# Substitutions in a minibinder against a LytTr DNA-binding domain protein

The target was a LytTr DNA-binding domain protein from Erysipelothrix.

Target sequence: MNIKVIINPNLEEDIVLECREMTPQIEKMIHTLDTQSINAVHRGKDITLDLDEVCFFETEDDAVYVHTAKDSFRTHYRLYELEASLPSSFMRASKSSIVNLNQIDSLERNITSSRSVQFYNSHKITYVSRMYFQQIKQRLKEESI

Starting binder sequence: DRREAEARALVAEYLERAAEALQAGDVAEAERLAREGARRVVERYGDHISDPTRRVIFLMLNLLQLAGVDGVIEVNLPPSSSSQ

All structures and binding effects described here were computed rather than measured, and the predictions may be mistaken.

## Trial 1: E16L

The first parent sequence, the running best against which a trial was compared, was the starting design. Its E16, in the first helix, lay against target I7. E16L was predicted to be tolerated, with no clear change, and was not kept. Leucine retained the I7 contact, suggesting that it required neither a charge nor a more hydrophobic side chain.

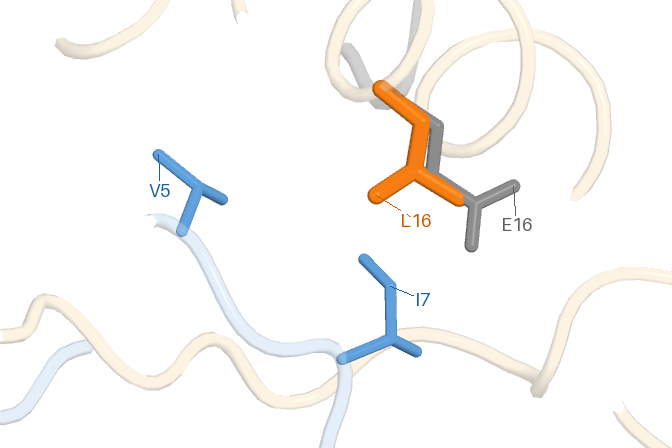
E16L beside target V5 and I7, with the old side chain in gray, the new one in orange and target residues in blue. Here and below, any dashes link polar atoms that lie close in one sampled model; a bond that most other predictions lack is treated as absent in the text.

## Trial 2: R54L

Binder R54, in the third helix, hydrogen-bonded to the backbone of target E83 and L86 and touched S85, L86 and S88. Its replacement by leucine was predicted to be severely damaging. Leucine rested against target A84, S85 and P87 but had no side-chain donor for the backbone carbonyls. Nonpolar contact apparently could not replace the hydrogen bonds at the end of this target helix.

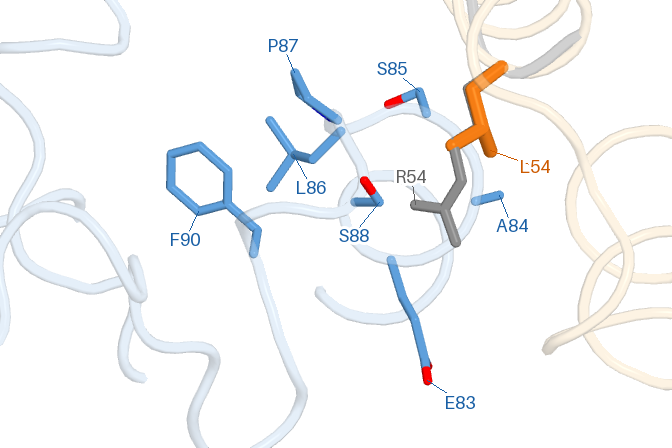
R54L with target residues E83 through S88 and F90.

## Trial 3: E74A

In the binder's strand, E74 hydrogen-bonded to target N8, touched L11, paired with the V16 backbone and lay near the like-charged E18. E74A was predicted to be tolerated, without net gain, and the parent sequence stood. Alanine kept the L11 contact and backbone pairing, while both the N8 bond and the nearby like charge disappeared. The main chain probably mattered more here than the side chain.

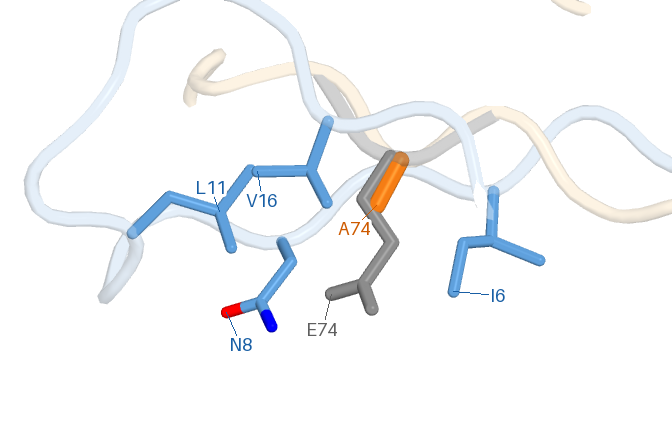
E74A with target I6, N8, L11 and V16.

## Trial 4: L15N

L15N altered a leucine in the binder's first helix that contacted V5 on a target strand. The prediction was that this would be highly damaging. Asparagine made no lasting target contact, and binder V69 and D70 lost their backbone bonds to target I3 and R20, although G71 gained one to N2. A polar amide likely suited this hydrophobic site poorly and may have unsettled the loop leading into the binder's strand.

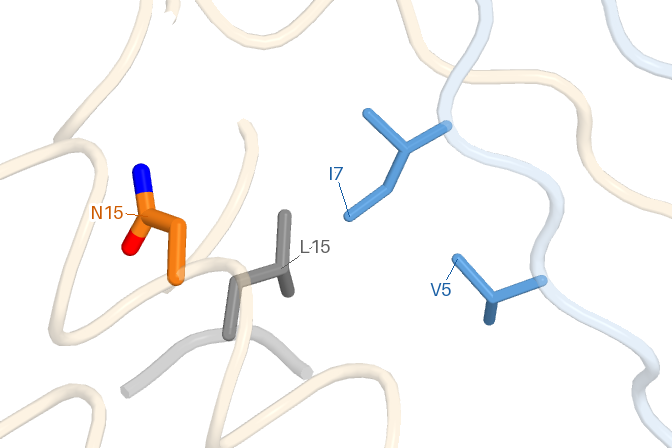
L15N near target V5 and I7.

## Trial 5: L77W

Binder L77, in the loop after the strand, touched target I7. Tryptophan in its place was predicted to be tolerated, with little overall effect, and was not adopted. The ring still met I7, while a few contacts changed elsewhere. The site seemed to have room for extra bulk without rewarding it.

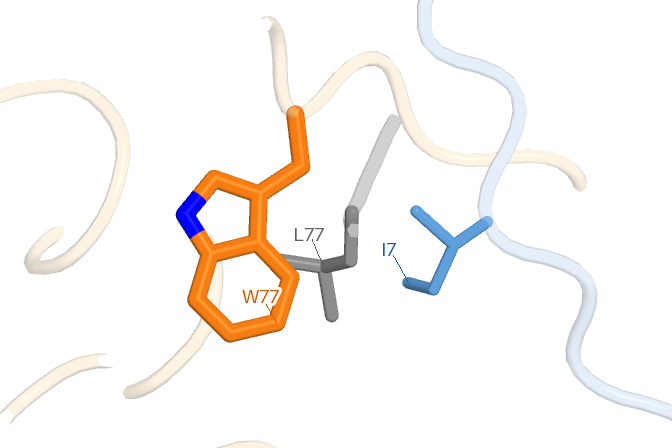
L77W beside target I7.

## Trial 6: R35Y

In the binder's second helix, R35 lay against target E81 and formed a salt bridge with it, close to the positively charged target R78. R35Y was predicted to be damaging. Tyrosine only grazed target Y80 and E81, and binder N62 lost its hydrogen bond to target Y77. The missing salt bridge was one possible cause and a poor fit of the rigid ring another, and this trial alone could not separate them.

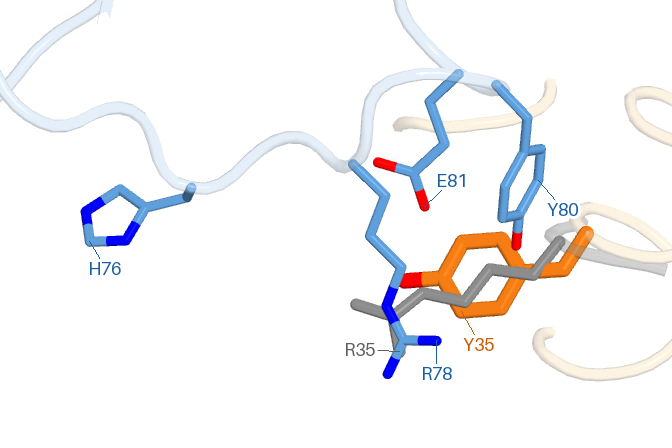
R35Y with target H76, R78, Y80 and E81.

## Trial 7: R35E

R35E reversed the charge of the same binder arginine, the partner of target E81. It was predicted to be tolerated, performing much like the parent sequence, which was retained. Glutamate formed no salt bridge and placed a like charge near E81, although it removed the positive charge near target R78. The bridge thus appeared dispensable, and the cost of tyrosine more likely arose from its shape or its effect on neighboring contacts.

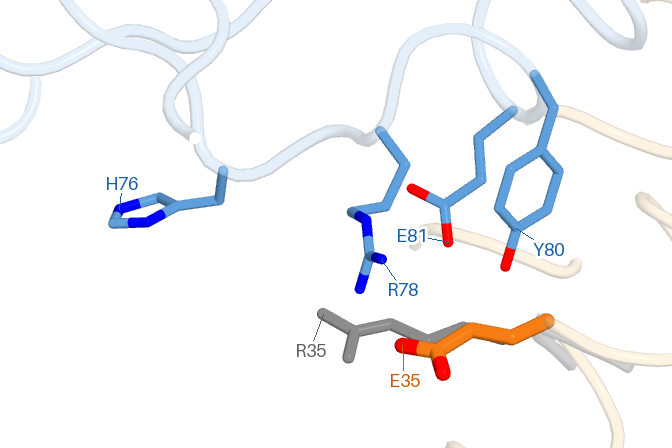
R35E with target H76, R78, Y80 and E81.

## Trial 8: L61R

Binder L61, in the third helix, rested against target E81. Introducing arginine was predicted to be strongly damaging. The new side chain formed a salt bridge with E81, but binder R35 no longer lay snugly against that residue and binder F58 lost target Y77. The long, charged side chain probably disturbed the surrounding fit by more than the ion pair could repay.

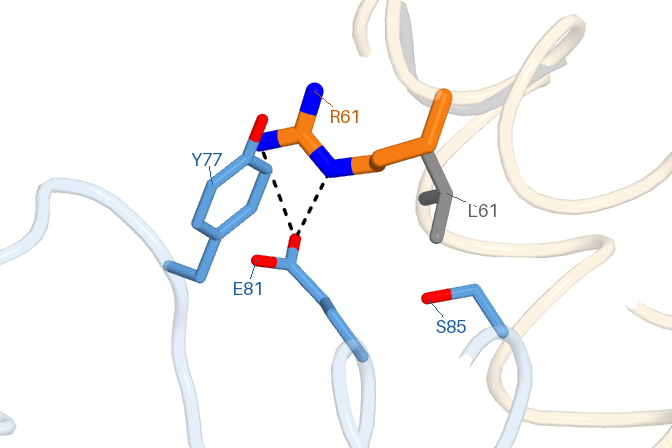
L61R with target Y77, E81 and S85.

## Trial 9: R54Y

R54Y put an aromatic ring in place of the binder arginine that bonded to the backbone of target E83 and L86. A severely damaging effect was predicted. Tyrosine held no consistent target contact, and binder D51 lost a hydrogen bond to target S88. Together with R54L, this suggested that the site depended on the reach and multiple donors of arginine, which neither an aliphatic nor an aromatic side chain supplied.

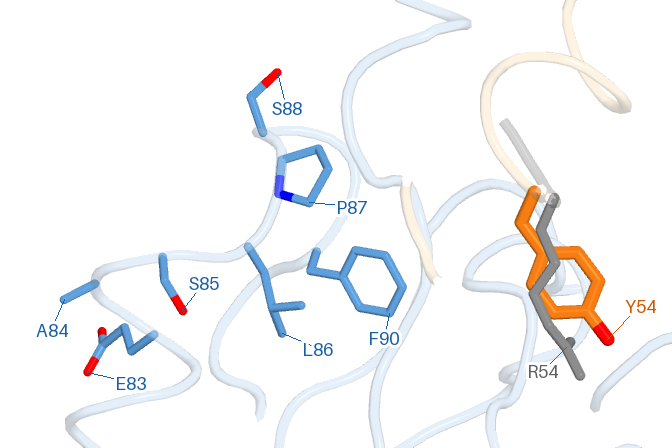
R54Y with target residues E83 through S88 and F90.

## Trial 10: A67T

Binder A67, at the end of the third helix, made only marginal contact with target M1. The substitution A67T was predicted to be tolerated and essentially neutral, so it was set aside. Threonine merely brushed target M1 and N2, consistent with a peripheral position where a small change counted for little.

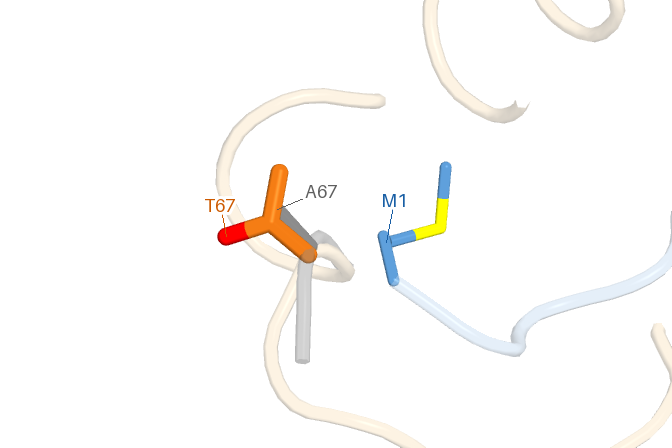
A67T near target M1.

## Trial 11: F58A

From the binder's third helix, F58 contacted target T32, L33, T35, Y77 and S85. Shortening it to alanine was predicted to be very damaging. Alanine scarcely reached target L33 and S85, and the binder shifted, rearranging the contacts of its first helix with target I3, V5 and I7. The ring most likely served as an anchor, filling a space between target helices that a methyl group left empty.

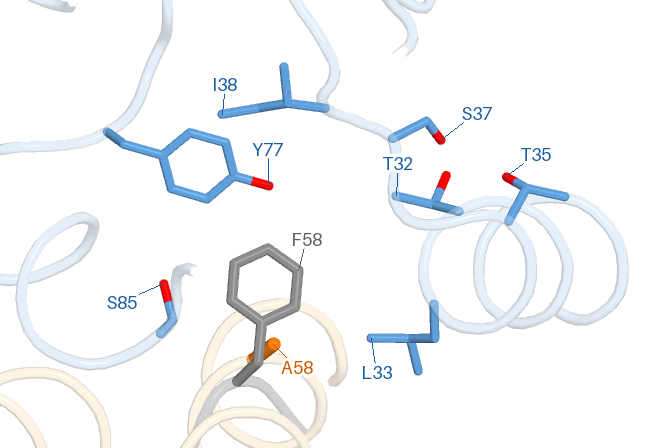
F58A with target T32, L33, T35, S37, I38, Y77 and S85.

## Trial 12: V72Y

V72, in the binder's strand, touched target I6 and paired with the backbone of target E18. Modelling predicted V72Y to be damaging. Tyrosine gave up both interactions and lay against target N2, K4 and R20, while the binder moved and its F58 lost target Y77. A compact, beta-branched residue favors a strand conformation, and the larger ring probably could not fit without disrupting the pairing.

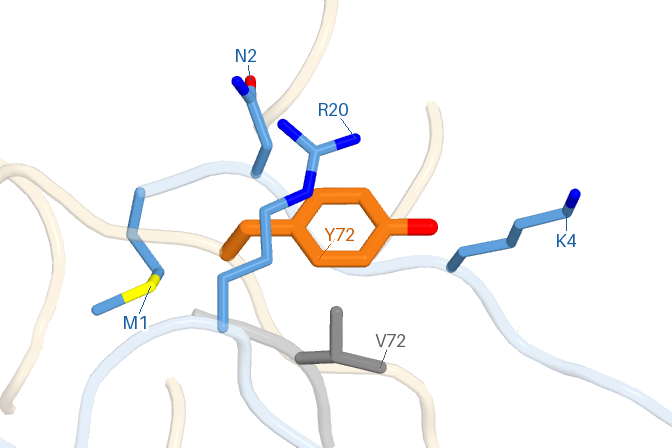
V72Y with target M1, N2, K4 and R20, shown with the old binder superimposed on the new pose.

## Trial 13: V42H

Binder V42, in the second helix, touched target E83 and A84. V42H was predicted to be advantageous and became the new parent sequence. Histidine lay against target Y80 and E83 and hydrogen-bonded to E83. Elsewhere, binder F58 reached target I38, and binder L22 and R35 gained hydrogen bonds to target N2 and the H76 backbone, respectively. The imidazole likely suited this partly polar helix surface by providing both a flat contact face and a donor.

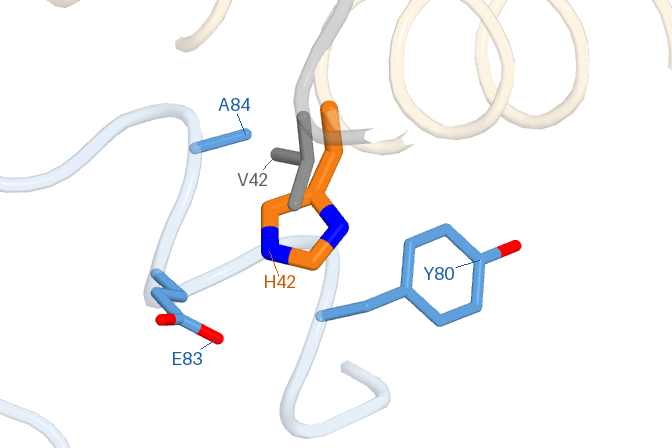
V42H with target Y80, E83 and A84.

## Trial 14: G46L

In the parent sequence, now carrying H42, G46 sat in the loop after the second helix and had no persistent target contact. Leucine at this position was predicted to be advantageous, and it was carried forward alongside H42. It contacted target E83 and A84, and binder I49 also came to touch A84. The added side chain probably extended the interface by covering nonpolar surface that glycine could not reach.

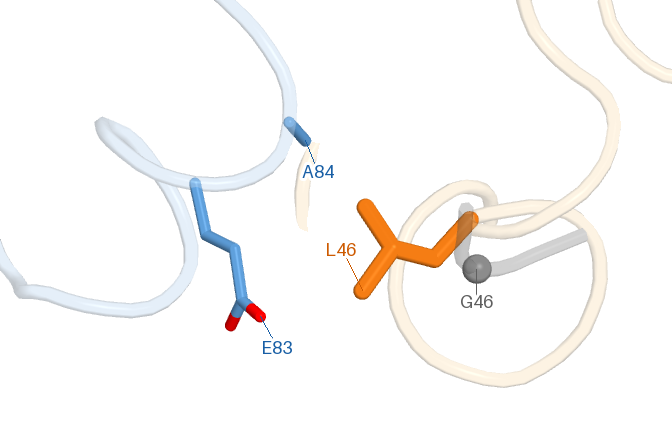
G46L beside target E83 and A84.

## Trial 15: R55K

Binder R55, in the third helix, lay against target D14 and formed salt bridges with D14 and D34. R55K was predicted to be tolerated, with no appreciable difference from the parent sequence, and was not retained. Lysine touched target D14, I15 and D34 but bridged only to D34. Either long, positive side chain seemed adequate between these aspartates, although an uncharged residue was not tested.

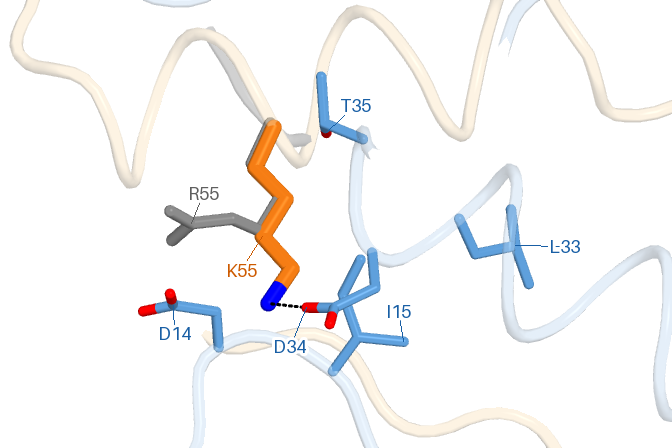
R55K with target D14, I15, L33, D34 and T35.

## Trial 16: E74L

E74L replaced the binder glutamate that bonded to target N8, touched L11 and paired with the V16 backbone near E18. The predicted outcome was a tolerated, neutral change, leaving the parent sequence in place. Leucine preserved the backbone pairing and contacted target I6, L11 and V16. As with alanine, the N8 bond appeared expendable, and the added hydrophobic contact brought no evident benefit.

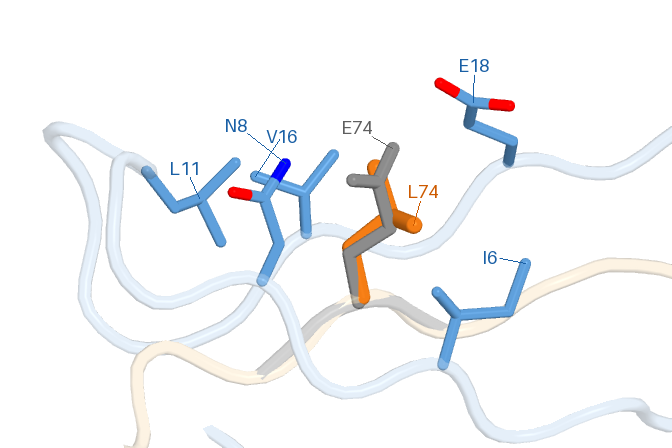
E74L with target I6, N8, L11, V16 and E18.

## Trial 17: E74D

E74D shortened the same binder side chain, the partner of target N8 and L11, while keeping its charge. It was predicted to be tolerated, with no real gain or loss, and was not taken forward. Aspartate lost the N8 bond and remained near target E18. All three replacements kept the L11 contact and the V16 backbone pairing, which probably explained their similar results.

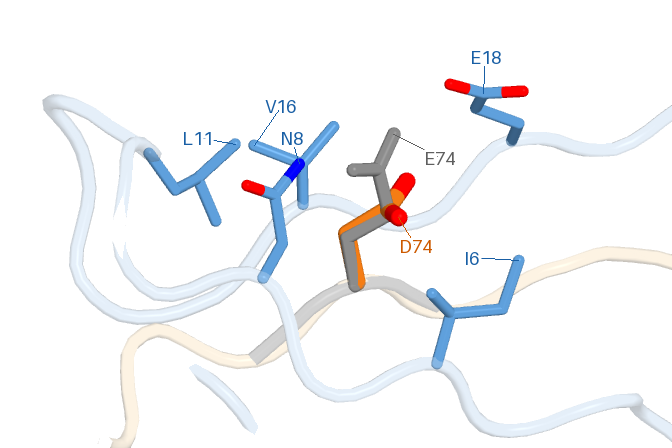
E74D with target I6, N8, L11, V16 and E18.

## Trial 18: I57K

In the parent sequence, I57 of the third helix contacted target S85. Lysine here was predicted to be heavily damaging. It touched target A84 instead and formed no salt bridge, while binder I49 and D51 lost their contacts with target A84 and P87, respectively. An unpaired charge in this close-fitting region was probably costly and may have displaced the neighboring loop.

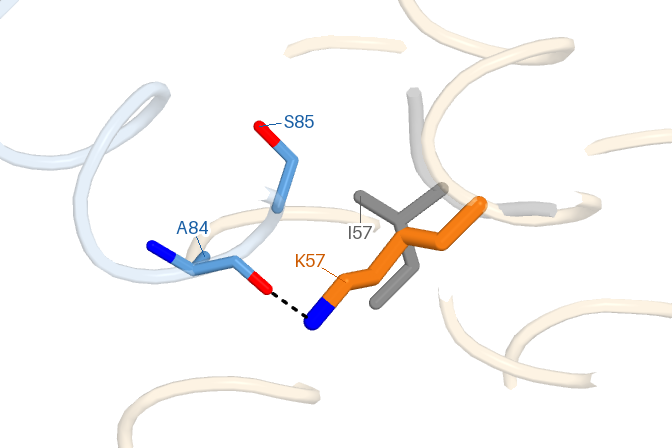
I57K beside target A84 and S85.

## Final design

The best design combined V42H and G46L. It was predicted to be far better than the starting design, and its interface was modelled with confidence.

Final binder sequence: DRREAEARALVAEYLERAAEALQAGDVAEAERLAREGARRVHERYLDHISDPTRRVIFLMLNLLQLAGVDGVIEVNLPPSSSSQ

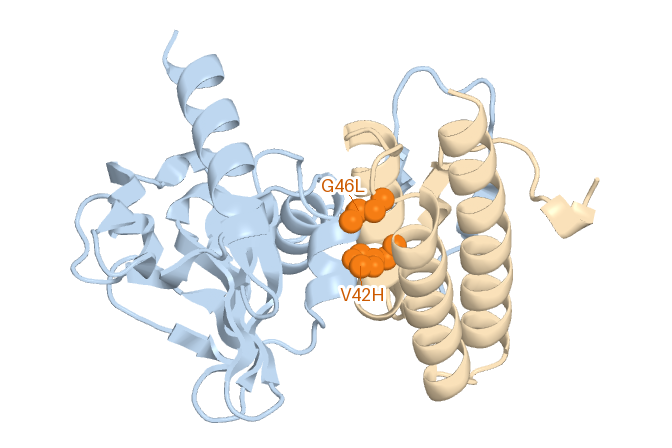
The whole final complex, with the target in pale blue, the binder in pale orange and the side chains that differ from the start as orange spheres.

## What the predictions favored against this target

The predictions favored a binder that engaged both the target's strands and its helices. Binder residues 71 to 75 paired through their backbone with target K4, I6 and N8 on one side and V16 and E18 on the other. This arrangement favored compact valine over tyrosine at binder position 72, and hydrophobic leucine over asparagine at position 15, against target V5.

On the helical side, the predictions favored an aromatic anchor at binder position 58, arginine at 54 to bond with the backbone of target E83 and L86, and aliphatic side chains at 57 and 61. Both gains came beside target Y80, E83 and A84, from a hydrogen-bonding histidine at binder position 42 and a leucine at 46.

Binder positions 16, 67, 74 and 77 accepted the replacements tried, as did 55 with its positive charge preserved, while 35 accepted glutamate but not tyrosine. The predictions argued against shrinking F58, replacing R54, making position 15 polar or placing tyrosine at 35 or 72. They also disfavored positive charges at 57 and 61, even where a new salt bridge formed.